The target is a helicase associated domain-containing protein from Streptomycetaceae.

Target sequence: MERARRRERARSSQWTTTWASNLAAARQYAERGGHLDVPRSHVETIDGTAHTLGIFIANQRARRAGLAPERVAELTALGMRWG

Starting minibinder sequence: PLTDEEKARIRNMIDELANKIARILTAMGANEASGAEMRYLRRAERDAREETDALFEILEEEEAAQ

This is the structural model for those sequences.
Amino acid sequence: MERARRRERARSSQWTTTWASNLAAARQYAERGGHLDVPRSHVETIDGTAHTLGIFIANQRARRAGLAPERVAELTALGMRWG
Amino acid sequence: PLTDEEKARIRNMIDELANKIARILTAMGANEASGAEMRYLRRAERDAREETDALFEILEEEEAAQ
């Protein structure tokens, strides 16, 4: 039973959708103000789920060169300023 | 000076901490936790945020030195 639960967690789409979850939080924030100049301490909540959006955005801005072009494009479309 | 690999590792650590903080905050909002559980969660959040800030400081100091 323990092994089955561990295998279930490993196959969960949670790991592959973490980006999608953070992007949804970024989209919700940008819909209010048209930008992603998010304070680092900011938390965005979607349907009771907290997202540490400020940390997320700061980290993506810091590692822009290492991001896949698709991810750069998604954030740019939401109003991300890369500096 | 940090290597590119070391910087990438720090950024991955920041991602992991951000996810951990988000899970803690969600648990606090959804949970009718006891006072002891809530104190544990708040301490865990504070510690994770302090660690995150320290990692960002490392990256920012490296950027300023270049």

All structures and binding outcomes here are computed predictions, not laboratory measurements.

## Round 1

What does R11W/F56T, one substitution in each binder helix, do to binding?

Prediction: Modelled affinity decreases sharply. W11 lies against target N59, A62 and R63 but loses arginine's hydrogen bonds. F56 covers target R40, I55, A58 and N59, whereas the small, polar T56 reaches only R40. Contacts elsewhere also disappear, and either substitution could be responsible.

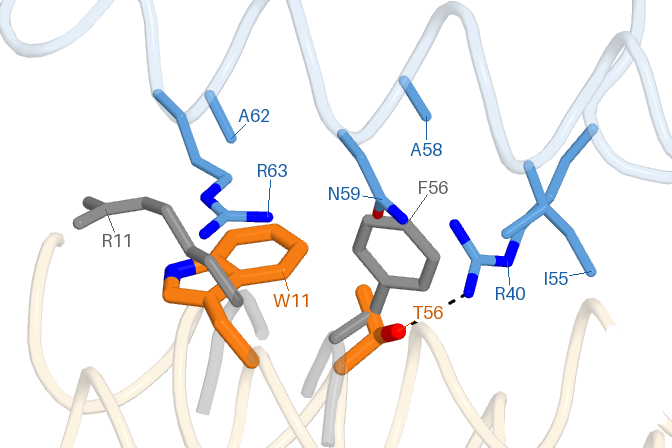
R11W/F56T near target R40, I55, N59 and R63, with old side chains gray, new ones orange and target residues blue. These views use one predicted model apiece and draw its polar contacts as dashes; a bond that most other predictions lack is treated as absent in the text.

## Round 2

How does F56K fare alone in helix 2?

Prediction: It scores far below the baseline, with no reliable bound arrangement. A flexible, positive lysine probably replaces the ring's hydrophobic surface poorly and may repel target R40.

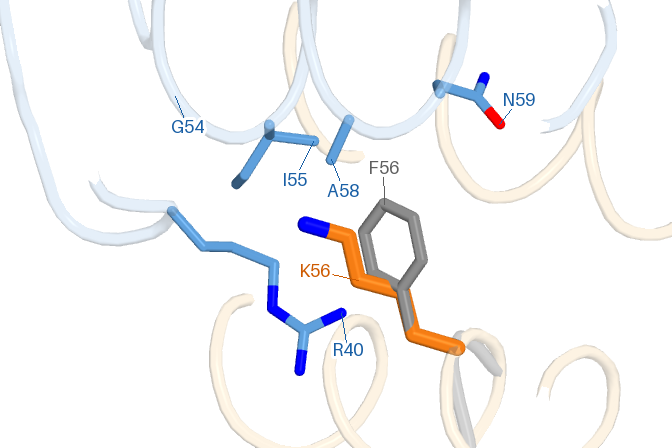
F56K, overlaid on the baseline's pose, beside target R40, I55, A58 and N59.

## Round 3

What follows from N19R/D53Q, in helices 1 and 2?

Prediction: Computed binding is much weaker, and the binder's placement becomes uncertain. N19 only grazes target T18, and D53 target R40, so direct contacts explain little. Both substitutions make the binder more positive, which may suit this arginine-bearing site poorly.

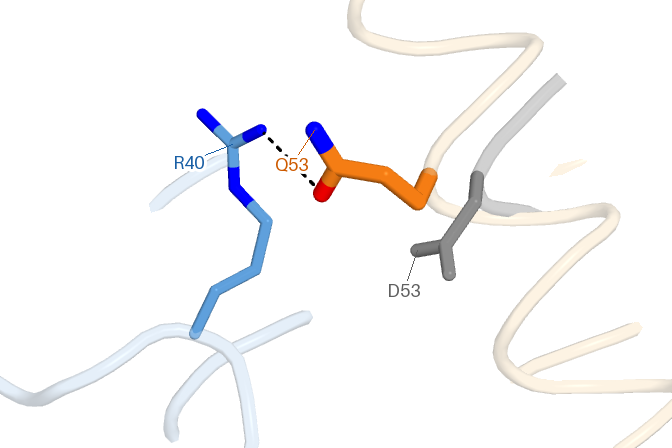
D53Q beside target R40.

## Round 4

How does the conservative pair I21M/F56Y compare?

Prediction: Expected affinity decreases steeply, and no dependable complex emerges. Methionine replaces a branched helix 1 residue resting on target T52. Tyrosine keeps the ring at 56 but adds a hydroxyl that may be hard to accommodate. Their effects cannot be separated.

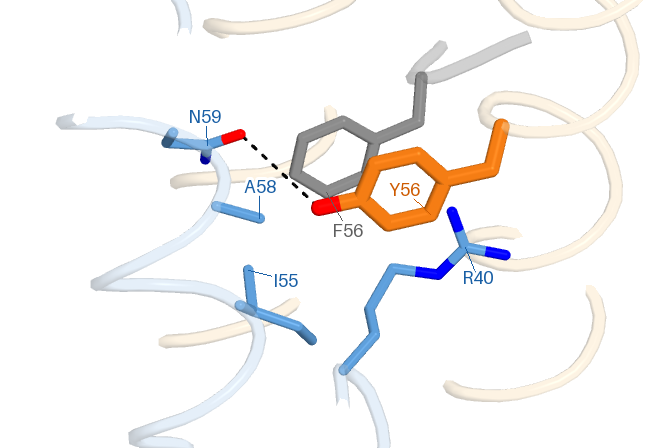
F56Y with target R40, I55, A58 and N59.

## Round 5

What happens with F56V, which keeps the position hydrophobic?

Prediction: The variant scores far below the baseline and cannot be placed with confidence. Valine is probably too short to span the surface from target R40 to N59 as phenylalanine does. Hydrophobicity alone seems insufficient.

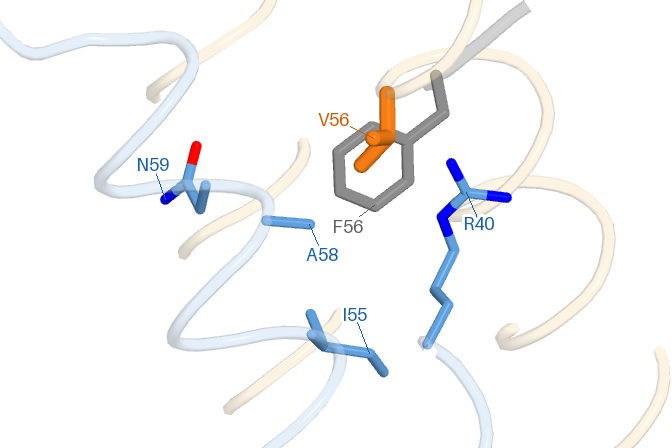
F56V facing target R40, I55, A58 and N59.

## Round 6

What does shortening a helix 1 side chain with R11A do?

Prediction: Modelled affinity increases greatly, making this the new baseline. A11 gives up arginine's contacts with target A62 but keeps the backbone hydrogen bond to N59 and still rests against R63. Removing a bulky positive group beside target R63 plausibly relieves crowding or repulsion.

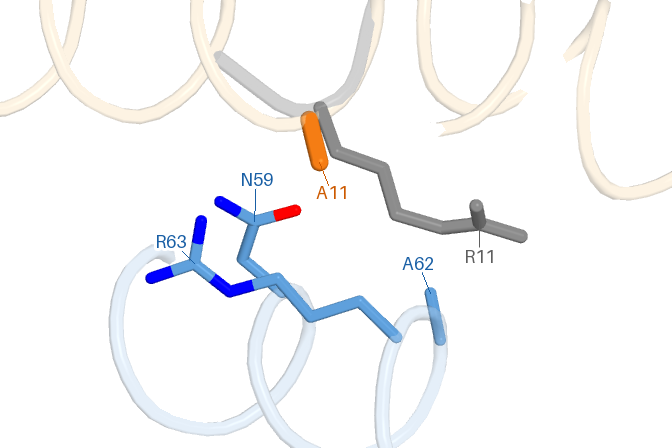
R11A beside target N59, A62 and R63.

## Round 7

How does the binder respond to an amide in each helix, A18Q/F56N?

Prediction: Computed binding is far weaker, with no trustworthy pose. A18 sits close to target T52 and I55, where glutamine may not fit. Asparagine at 56 removes the ring covering target I55 and A58. Either could contribute.

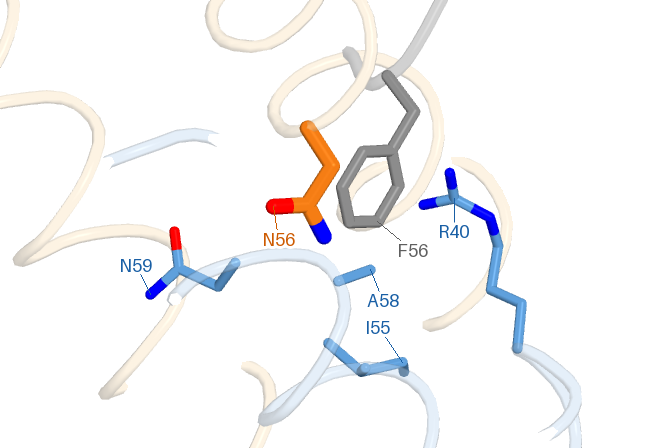
F56N near target R40, I55, A58 and N59.

## Round 8

Where does A11R/A18G, both in helix 1, rank?

Prediction: It scores far below the baseline. R11 makes the same contacts as alanine, with target N59 and R63. G18 keeps the backbone hydrogen bond to target T52 but loses contact with I55. Round 6 suggests that the returning arginine is costly.

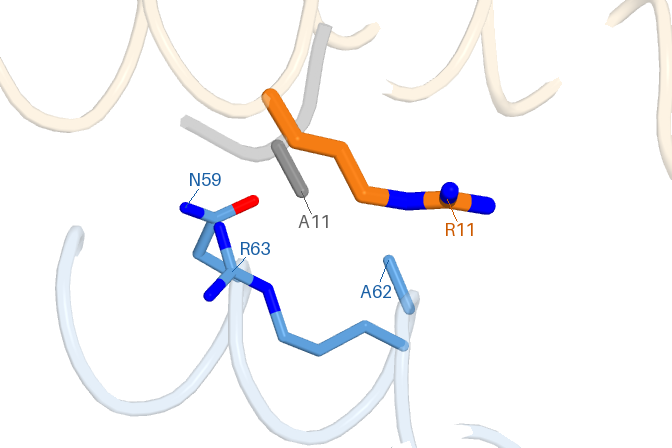
A11R with target N59, A62 and R63.

## Round 9

And A18G/N31G, which pairs the same glycine with a loop substitution?

Prediction: Expected affinity increases, and both substitutions enter the baseline. G18 again keeps its bond to target T52 and leaves I55. Position 31 has no lasting target contact before or after, so the contacts do not explain the gain. The result does point further to arginine as the problem in round 8.

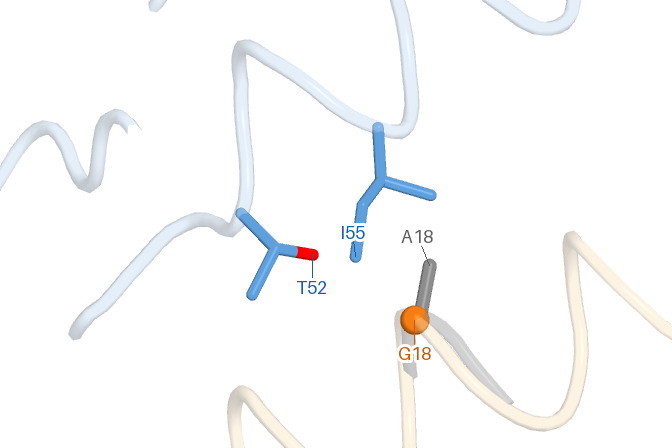
A18G beside target T52 and I55.

## Round 10

What is the effect of I21L/R49G, one in each helix?

Prediction: Modelled binding is essentially unchanged, and the baseline stays. Leucine only brushes target T52 and I55, while glycine drops arginine's faint contacts around target S41. Binder L25 leaves target A50, but new hydrogen bonds from binder N12 and D15 to target R63 and Q60, respectively, may compensate.

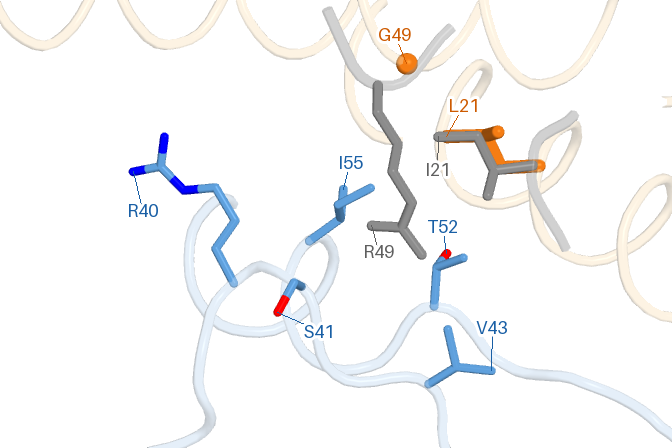
I21L/R49G among target R40, S41, V43, T52 and I55.

## Round 11

What if R49W/F56T moves the aromatic bulk along helix 2?

Prediction: Computed affinity decreases greatly. W49 settles against target S41, T52 and I55, where arginine makes at most light contact, but T56 retains only target R40. The added packing apparently cannot replace that of phenylalanine.

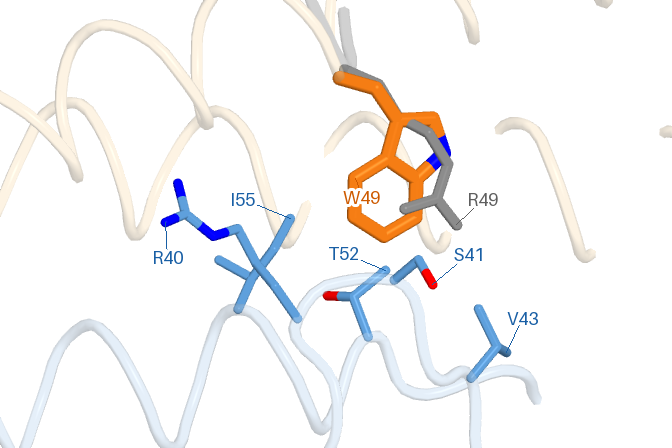
R49W near target S41, T52 and I55.

## Round 12

How does enlarging two helix 1 residues with N19Y/A22Q turn out?

Prediction: It scores about level with the baseline and is not kept. Y19 turns a glancing contact with target T18 into packing. Q22 lies against target H51 and hydrogen-bonds to T52, which alanine only skims. Binder T26 loses its bond to the target A50 backbone, perhaps cancelling these gains.

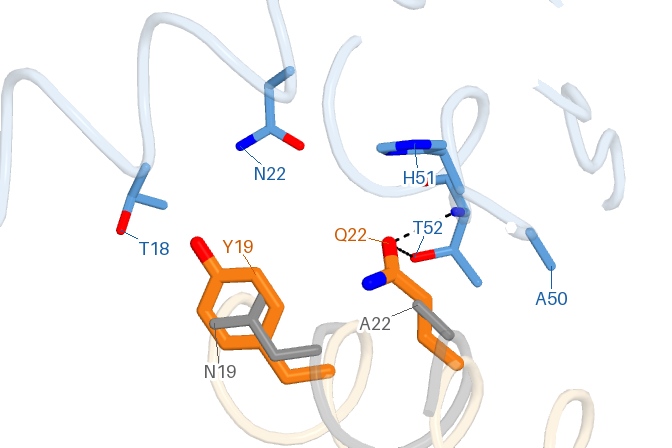
N19Y/A22Q with target T18, A50, H51 and T52.

## Round 13

What does N19A/A27I, also in helix 1, bring?

Prediction: Modelled binding is stronger, so both substitutions carry forward. Position 19 trades a faint contact with target T18 for one with target T52, position 27 still has no steady partner, and binder L25 leaves target A50. The contacts offer no explanation, though alanine may stabilize the helix better than asparagine.

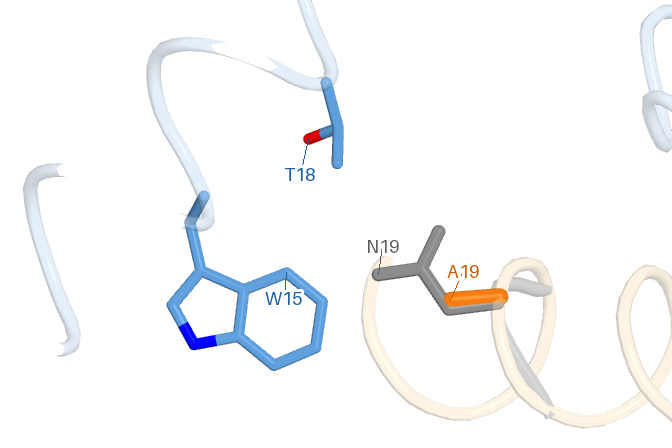
N19A near target W15 and T18.

## Round 14

How does replacing two helix 1 alanines with A11N/A22Y compare?

Prediction: Expected affinity decreases. N11 adds a hydrogen bond to target N59, and Y22 leans on target T49 and A50, beyond alanine's light touch. Binder L25 regains target A50, and binder D53 pairs with target R40. However, binder T26 loses its bond to A50 and binder F56 loses target I55, suggesting that the added bulk shifts the fit.

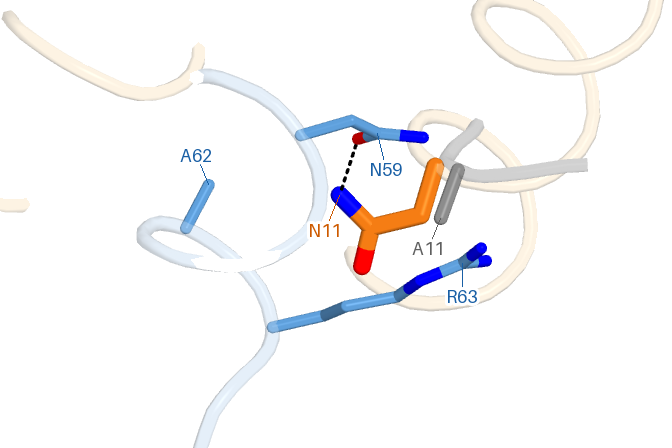
A11N beside target N59, A62 and R63.

## Round 15

What comes of a tyrosine in each helix, D15Y/F56Y?

Prediction: The pair scores far below the baseline, leaving the pose uncertain. D15 hydrogen-bonds to target N59 and forms a salt bridge with R63, a pairing that neutral tyrosine cannot supply. F56Y also appears in round 4, but neither round isolates it.

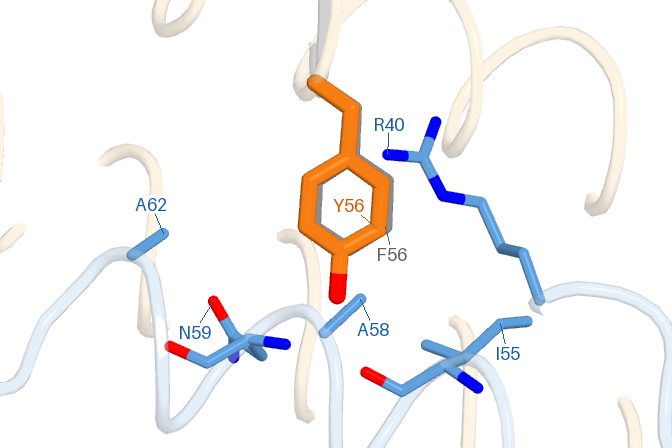
F56Y, superimposed on the baseline's pose, near target R40, I55, A58 and N59.

## Round 16

What happens when E60A removes a charge from helix 2?

Prediction: Computed affinity holds about steady, and the baseline keeps E60. Alanine loses the salt bridge to target R40, but binder D53 forms one instead. The two acids seem able to stand in for each other.

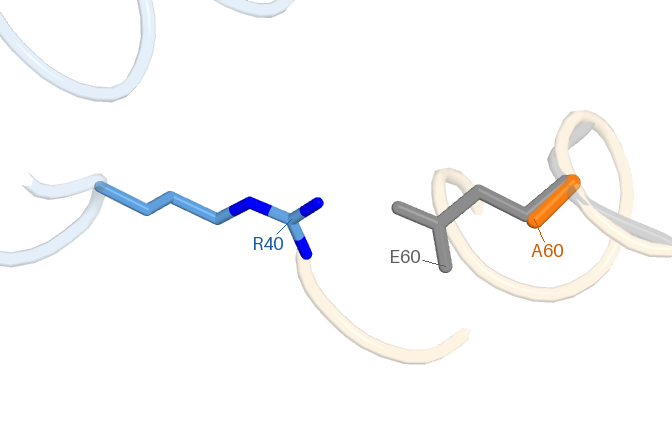
E60A beside target R40.

## Round 17

How does G18K/L59A, spanning both helices, fare?

Prediction: Modelled binding is much weaker, with no reliable placement. G18 approaches target T52 closely, so a long, positive lysine may be unwelcome. L59 hardly reaches target A62, but shortening it could loosen the binder's own core.

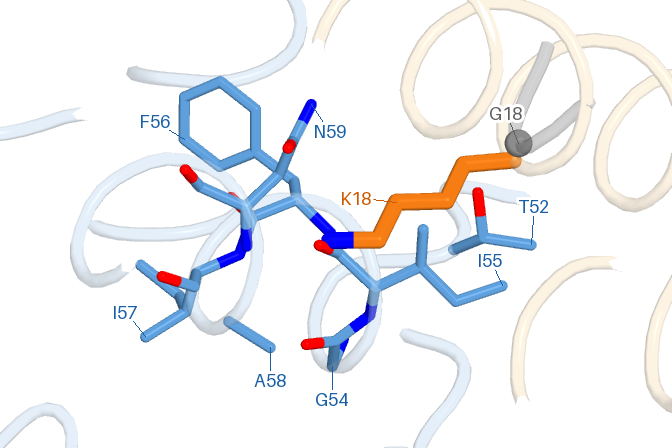
G18K, laid onto the baseline's pose, near target T52, I55, F56 and N59.

## Round 18

What does making helix 1 more hydrophobic with G18L/T26V do?

Prediction: The variant scores below the baseline. L18 keeps the backbone bond to target T52 and adds packing against the target's I55 and F56, while binder D53 pairs with target R40. V26 lacks threonine's hydroxyl and loses the hydrogen bond to the target A50 backbone. That loss, or bulk at 18, may outweigh the gains.

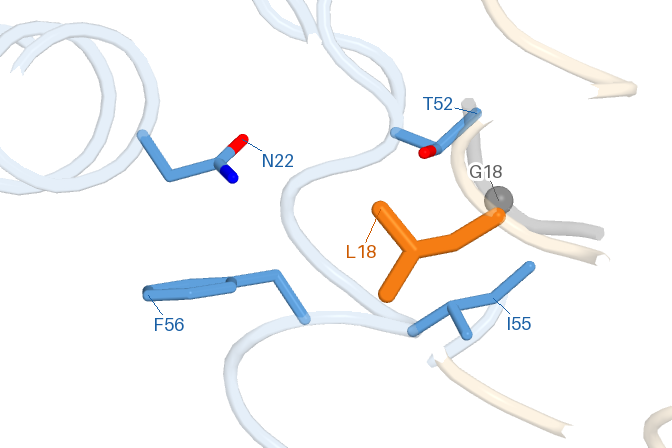
G18L with target N22, T52, I55 and F56.

## The best design

The round 13 design, carrying R11A/A18G/N19A/A27I/N31G, ranks best. Its interface is confidently modelled, and its predicted binding is far stronger than the starting design's.

Final sequence: PLTDEEKARIANMIDELGAKIARILTIMGAGEASGAEMRYLRRAERDAREETDALFEILEEEEAAQ

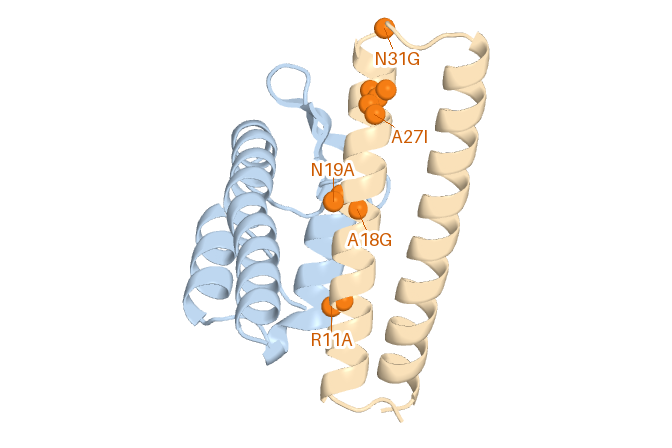
The final complex, with the target pale blue, the binder pale orange and side chains that differ from the start as orange spheres.

## What the predictions favor

Above all, the predictions favor phenylalanine at binder position 56, covering target R40, I55, A58 and N59. Every variant replacing it scores far lower, although only lysine and valine are tried alone. Nearby, binder T52 rests on target I55, and an acid at 60 or 53 pairs with target R40.

Along helix 1, they favor small residues at 11 and 18, whose backbones bond to target N59 and T52. The best design also keeps polar partners: D15 for target N59 and R63, N12 for R63, and T26 for the A50 backbone. Its hydrophobic I21 and L25 cover target T52 and V43. G31, A19 and I27 come from paired substitutions, so their individual value is unknown.

The predictions argue against arginine at 11 and, less directly, against other added positive charge or bulk at 18. Extra contacts from larger side chains bring no predicted gain when existing hydrogen bonds or packing are lost along the way.